Designing a minibinder against dUTP diphosphatase

The target is dUTP diphosphatase, with this sequence: MATALEALLVYRLGEQGRLPEQLGTSGIYTLFSPIDFVVPPNGAAIIYLQIRIAIPDAYVGQLGSLREQVRDGVFVGAEYLDSSVTSELKVLLFNHSPYFYQGNAGDAVARLKLTRVFYPSVQEATIV

The starting binder is: GKEELKEAIDEMLDLILEALSESGGKNSIVLTIASQIKFMLEFYEKTDNEDLAKEYFEALYKIVEKNGYKRIDKAKKYYDELQ

A model of the two together, with the target as the first chain:
Amino acid sequence: MATALEALLVYRLGEQGRLPEQLGTSGIYTLFSPIDFVVPPNGAAIIYLQIRIAIPDAYVGQLGSLREQVRDGVFVGAEYLDSSVTSELKVLLFNHSPYFYQGNAGDAVARLKLTRVFYPSVQEATIV
Amino acid sequence: GKEELKEAIDEMLDLILEALSESGGKNSIVLTIASQIKFMLEFYEKTDNEDLAKEYFEALYKIVEKNGYKRIDKAKKYYDELQ
């Protein structure tokens, strides 16, 4: 019971929404596409994941690229998530290759990294 | 031709936007499809490469059809001609 407030709460917004998959016990989570998609050469695509993630207070989430996608020239648009975000999670993909990138429903499309943060107030220091 | 491709893309977009409206703007599968069709329109407007535009249309048509959006007779006709 003592750890319930520290769980990563995820709301599925549709039947194809999939819960993130935690990498071991780390702060890294794999995110999945609910639908087939295509990213054209030198182009982009936006994928709405049918989930909403409640980032805990004192944490930030950063979206990042998958190693296997990067090998194909596909990168995730960086995005900063904190506890104020209440909207559906979406992933922006950029394709920097000369080939079409074809993704399928259920494929991993991004990683979320949660990091604990400290937000100290600003204070002028005295030179000694 | 180029006119026929544009009509096919427009038909797909019209159907998907209708579906989005019927969901009150909330169906994320439809949102993703709509976003991709809009990116395809931007690509179509900027590219000199007709073959690449056809390849993009072909890939996106399959996605649209697979998700049950099939009242796209012009798009289907154009797709069948590419095969």

All structures and outcomes here are computed; none comes from an assay.

1. I29F+L31I is predicted to bind worse than the starting binder, which remains the incumbent, the best design so far. Binder I29 fits against target Q16, P34, I35 and Q50, whereas F29 keeps only I35. Position 31 meets target Y48 with either side chain, and binder Q36 adds a hydrogen bond to the backbone of target D36. The rigid ring may fit poorly at 29, but neither change is tested alone.

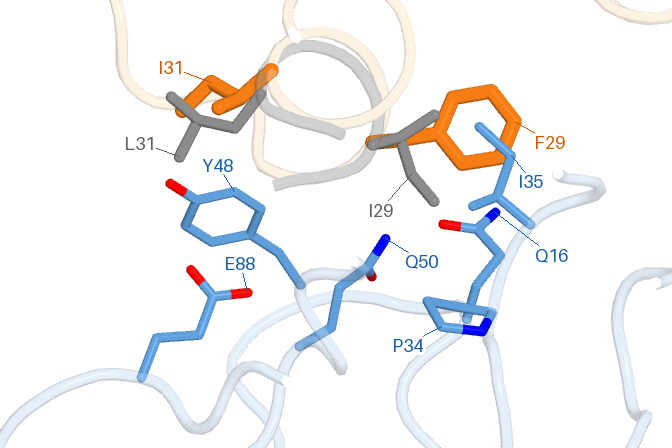
I29F+L31I near target Q16, P34, I35, Y48 and Q50, with old side chains gray, new ones orange and target residues blue. Throughout, dashed lines are the polar contacts of just the one model drawn; the text follows the consensus of the predictions, so the two can differ.

2. L31K+E55Q is predicted to bind better and becomes the incumbent. The lysine's long carbon chain lies against target Y48, as leucine did, and its charged tip adds a salt bridge to target E88. Binder Q55 keeps the contact with target F100 while shedding a negative charge. Either change, or both, could supply the gain.

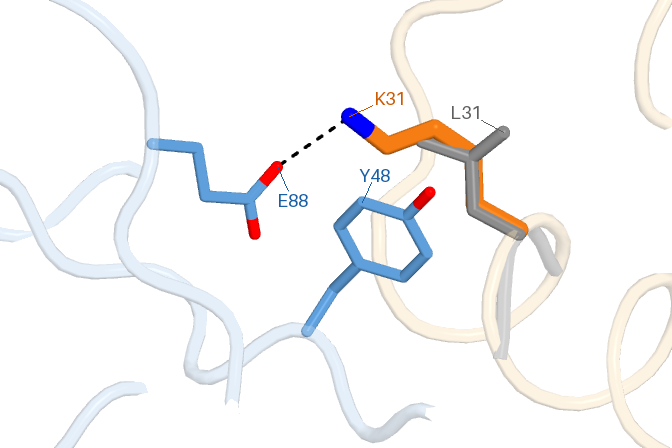
L31K beside target Y48 and E88.

3. Q36H brings a predicted gain and is carried forward. Binder Q36 rests on target F37 and hydrogen-bonds to the backbone of target V38. Histidine does both and also packs against V38. Its flat ring probably covers this strand more fully while still offering the backbone a polar partner.

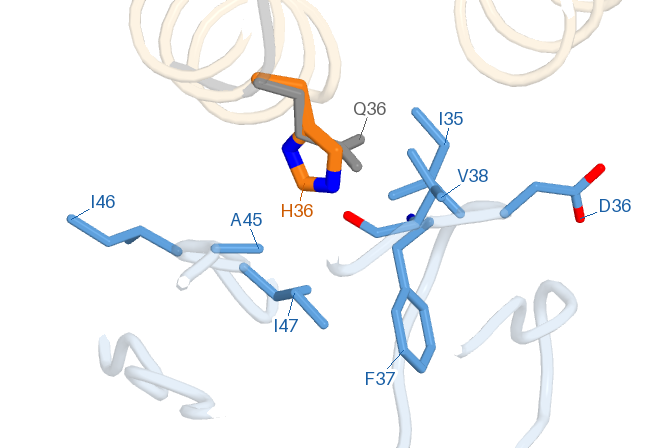
Q36H with the target stretches I35 to V38 and A45 to I47.

4. K31L+F39Q is computed to be strongly unfavorable and is dropped. Binder L31 still meets target Y48 but cannot form the salt bridge to E88. Binder F39 covers target A44, A45 and I46, while glutamine only grazes A44. Binder S28 gains contact with target Y48 and a hydrogen bond to Q50, apparently too little to offset losing both a charge pair and nonpolar packing.

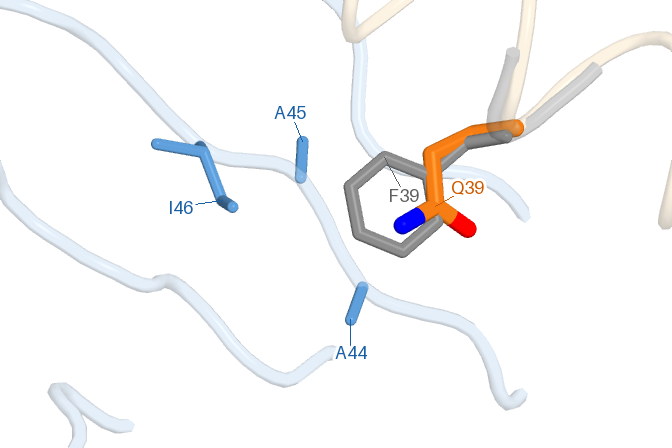
F39Q facing target A44, A45 and I46.

5. F39E is predicted to bind worse, so the incumbent stays. Like glutamine, glutamate gives up the packing on target A44, A45 and I46 for a marginal contact with A44. This change stands alone, so the cost belongs to position 39. The small alanines and the isoleucine present a nonpolar surface that likely suits a broad ring better than a carboxylate.

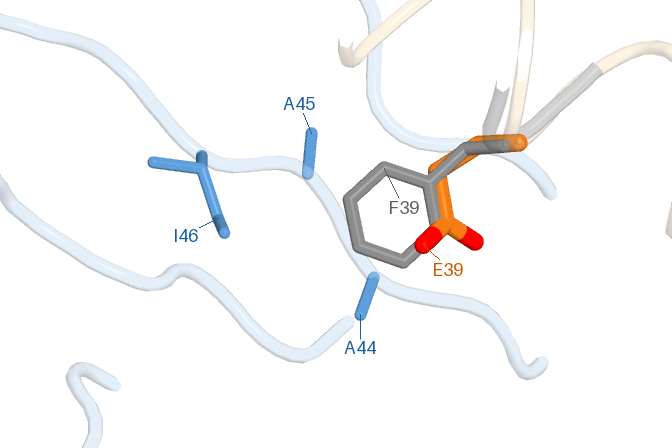
F39E opposite target A44, A45 and I46.

6. L52D is computed to be favorable and joins the incumbent. Both leucine and aspartate contact target F100, and no new hydrogen bond or salt bridge appears, so the contacts do not explain the gain. A position beside an aromatic ring evidently need not be hydrophobic.

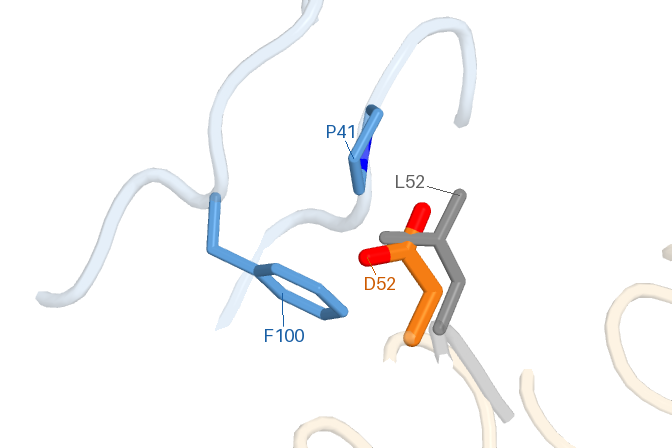
L52D near target P41 and F100.

7. L60I+E65I gives a predicted gain, and both changes are kept. Binder L60 touched target V38 in the starting design but has no steady contact in the incumbent; I60 restores it. Isoleucine branches closer to the backbone, which may place its bulk better against the valine. Position 65 makes no consistent target contact before or after, though an indirect contribution cannot be excluded.

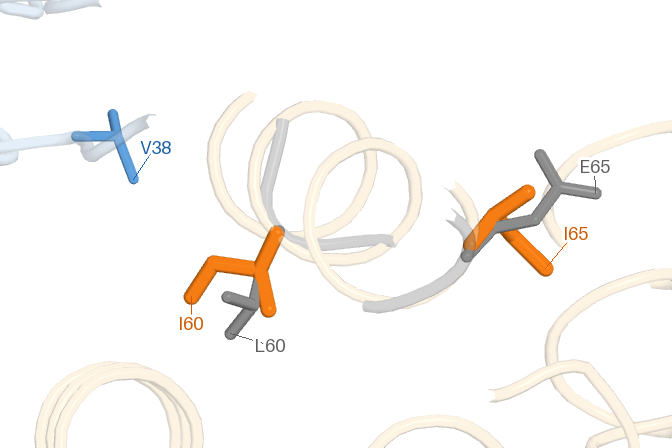
L60I+E65I, with target V38.

8. With K31M+K66E the predicted loss is large, and the incumbent stands. The mutant cannot be placed reliably on the target, so its contacts are unknown. In the incumbent, binder K31 pairs with target E88 and binder K66 with target D36. Methionine has no charge to offer, and glutamate would bring a like charge toward D36. Losing both salt bridges is a plausible cause, though their shares cannot be separated.

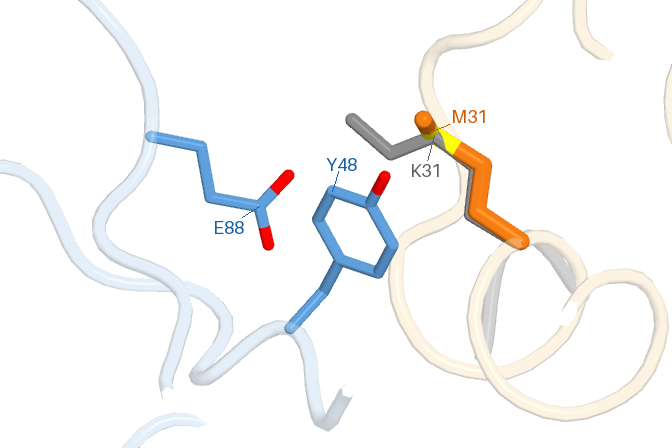
K31M beside target Y48 and E88, with the mutant laid onto the incumbent's pose.

9. S35A leaves predicted binding about the same and is not adopted. Serine and alanine each just brush target I46, which suggests that the serine hydroxyl does little for the interface.

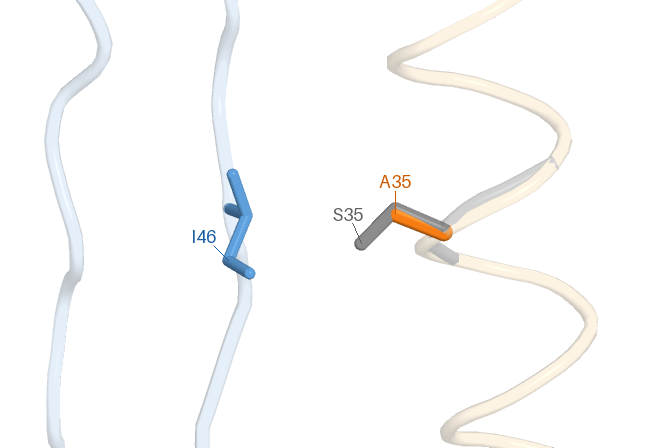
S35A next to target I46.

10. I63E is predicted to bind far worse and is discarded. Binder I63 lies against target I35, D36 and F37, but the mutant has no dependable pose from which to read contacts. Glutamate would put a negative charge between hydrophobic residues and next to an aspartate, probably a poor match on both grounds.

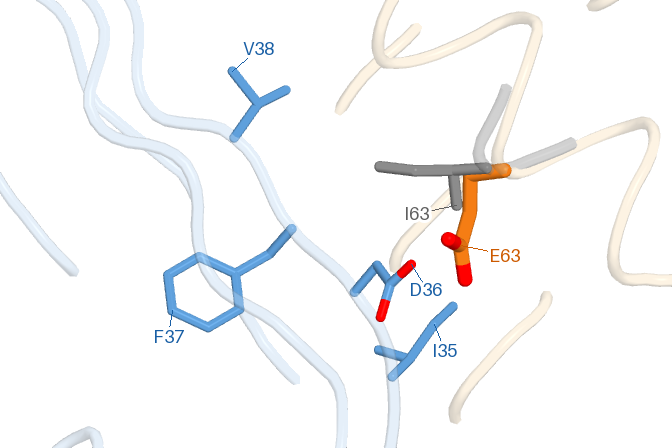
I63E near target I35, D36, F37 and V38, with the mutant superimposed on the incumbent's pose.

11. For F39P the result is a large predicted loss, and the phenylalanine stays. Proline scarcely reaches target A44 and leaves A45 and I46. Elsewhere, binder I29 loses target P34, and binder I33 and I63 lose target I35. Binder S35 gains a hydrogen bond to the backbone of target I46, and binder H36 meets target A45. Proline lacks the amide hydrogen that a helix needs, so distortion of the binder's second helix may explain these wider shifts.

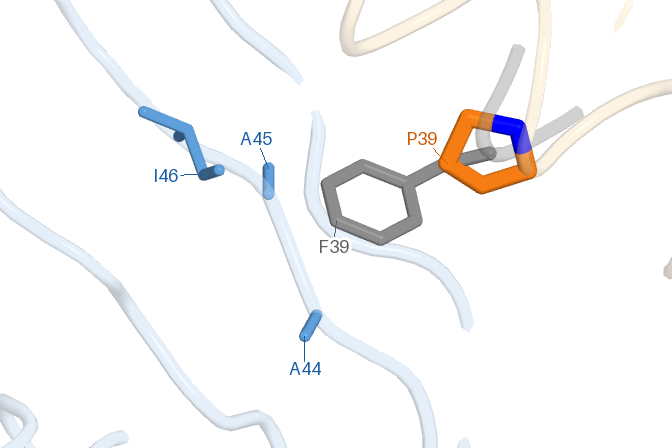
F39P against target A44, A45 and I46.

12. I63S is computed to be strongly unfavorable and is set aside. Serine makes only faint contact with target I35 and D36 and loses F37. Binder H36 also stops packing on target V38, and binder K66 on target D36, while binder F43 picks up target P41. Serine is uncharged, so repulsion cannot explain both mutants at 63. The likelier common cause is the loss of nonpolar bulk.

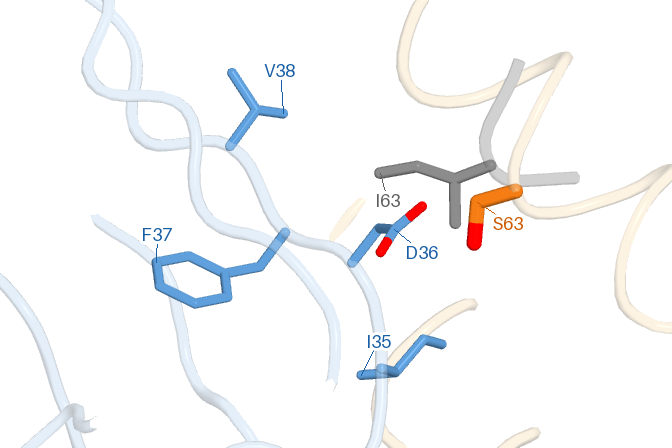
I63S with target I35, D36, F37 and V38.

13. F43M+D52N is predicted to bind worse, leaving the incumbent in place. Binder F43 sits on target P40, whereas methionine finds no stable contact. Binder N52 leaves target F100 and only skims P41 and N42, and binder I60 loses target V38. Aromatic rings stack well on proline, which may favor F43, but the two changes are not separated.

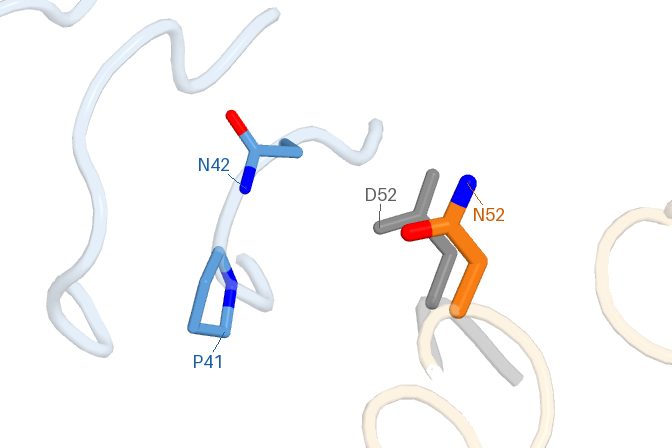
D52N near target P41 and N42, with the old binder laid onto the new pose.

14. K31P+A59I is computed to be roughly neutral and is not kept. Binder P31 still touches target Y48 but has no salt bridge, and binder S28 loses its packing on target Q50 and its hydrogen bond to E88. Meanwhile, binder I59 reaches beyond target V38 to F100 and Q102, binder N27 meets target L13, and binder F43 meets target P41. Gains and losses may cancel, and the salt bridge at 31 is evidently not indispensable. Proline may be tolerated here because it lies near the start of the helix.

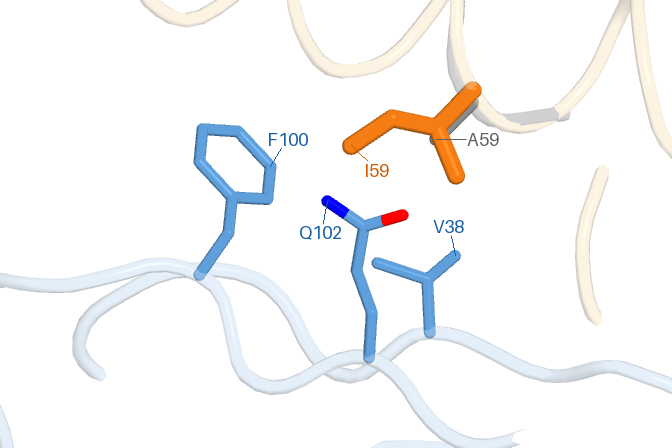
A59I among target V38, F100 and Q102.

15. N67F produces a large predicted loss and is rejected. Binder N67 contacts target I35, and phenylalanine contacts both I35 and D36, so the contacts alone do not account for the result. A bulky nonpolar group may be unwelcome here, but in any case touching more of the target does not guarantee a predicted gain.

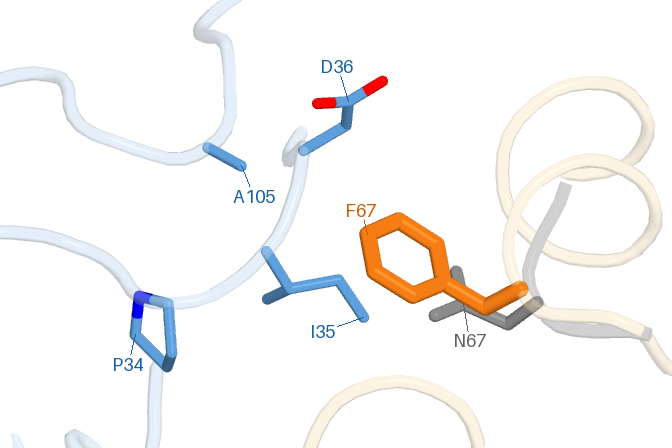
N67F near target P34, I35, D36 and A105.

16. F39D+D52L is computed to be unfavorable, and the incumbent holds. Aspartate at 39 barely reaches target A44 and A45 and loses I46. Leucine at 52 keeps the contact with target F100 but undoes the favorable change of mutant 6. Both may contribute. Every replacement tried for binder F39 has given up its packing and come with a predicted loss.

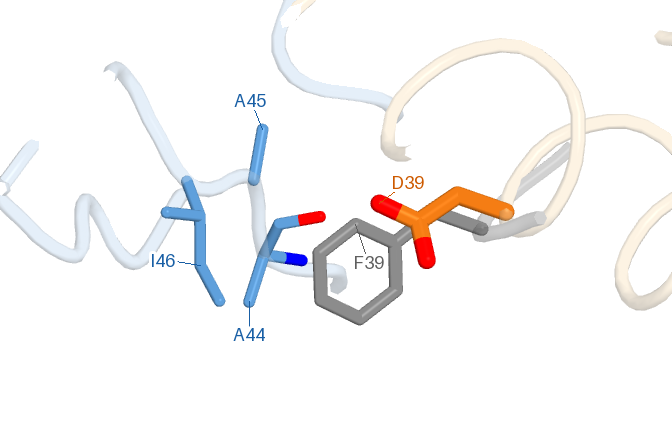
F39D across from target A44, A45 and I46.

17. H36Q+Q55E is predicted to bind much worse and is not carried forward. Both binder positions return to their starting residues. Q36 keeps target F37 and the hydrogen bond to the V38 backbone but no longer packs on V38, while E55 still touches target F100. The result agrees with the gain from histidine in mutant 3, although the restored charge at 55 may add to the loss.

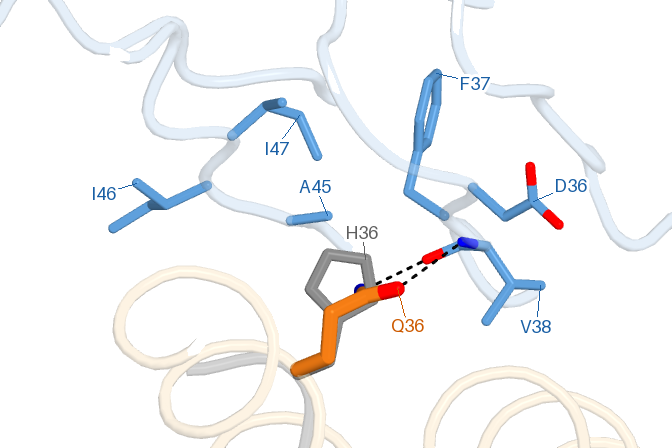
H36Q beside target D36 to V38 and A45 to I47.

18. N67I is computed to be highly unfavorable, so asparagine remains. Isoleucine hardly touches target I35, against which binder N67 packs. Two hydrophobic replacements of different shape have now brought large predicted losses, one extending the contact and one weakening it. This suggests that the compact polar amide itself matters, perhaps by supporting the binder's local structure.

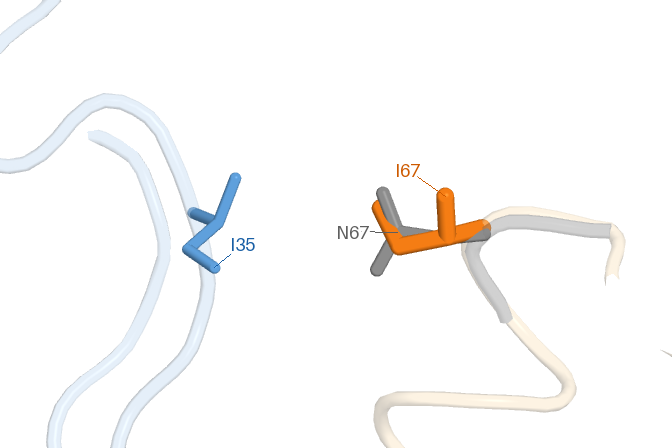
N67I next to target I35.

19. S35W+Q55V makes little difference to predicted binding, and the incumbent is retained. Tryptophan at 35 turns a glancing contact with target I46 into full packing, and valine at 55 touches target F100 as glutamine did. Unless the two effects cancel, both binder positions tolerate varied side chains, and extra bulk on I46 brings no clear benefit.

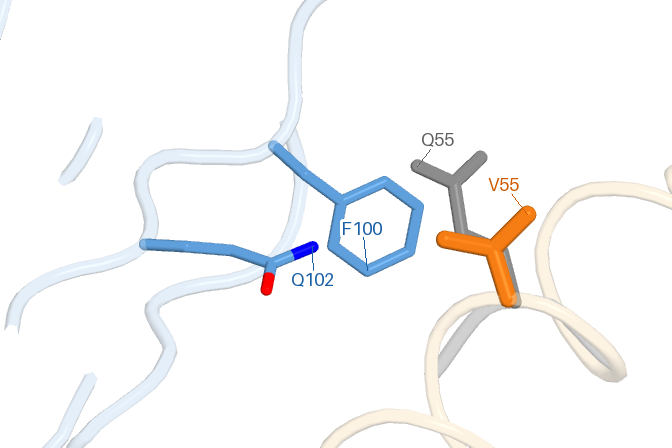
Q55V near target F100 and Q102.

The best design overall is mutant 7, which carries L31K+Q36H+L52D+E55Q+L60I+E65I. It is predicted to bind far better than the starting binder, and its interface is modelled with confidence.

Its sequence is: GKEELKEAIDEMLDLILEALSESGGKNSIVKTIASHIKFMLEFYEKTDNEDDAKQYFEAIYKIVIKNGYKRIDKAKKYYDELQ

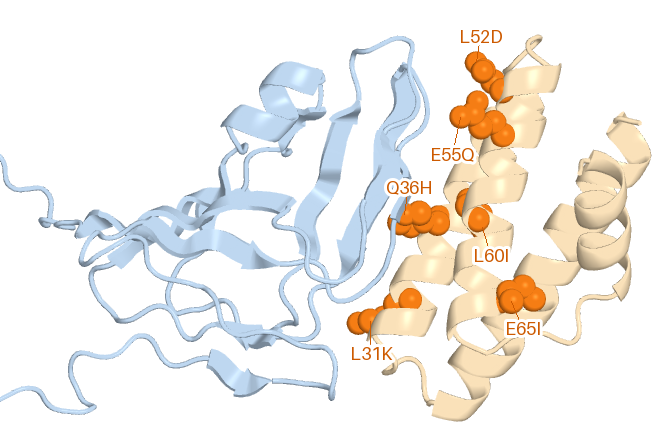
The final complex, with the target pale blue, the binder pale orange and side chains that differ from the start as orange spheres.

The predictions favor a binder whose second and third helices cover the target's nonpolar strand surfaces. The clearest preferences are for phenylalanine at binder 39, over target A44, A45 and I46, and isoleucine at binder 63, against target I35, D36 and F37. Histidine is favored at binder 36, where it combines packing on target F37 and V38 with a backbone hydrogen bond. Asparagine is favored at binder 67, beside target I35, and aspartate over leucine at binder 52, beside target F100.

Evidence from paired changes is less direct. It supports binder I29 near target P34 and I35, binder F43 on target P40, binder I60 on target V38, and lysines at binder 31 and 66 facing target E88 and D36. Binder T32, which hydrogen-bonds to the backbone of target Y48, and binder Y56, against target V38, P40 and F100, belong to the interface but are never varied. Binder 35 appears permissive, as does 55 among the uncharged residues tried.

The predictions argue against polar or acidic replacements at binder 39 and 63, proline at 39, large hydrophobic side chains at 67, and giving up both lysine salt bridges at once.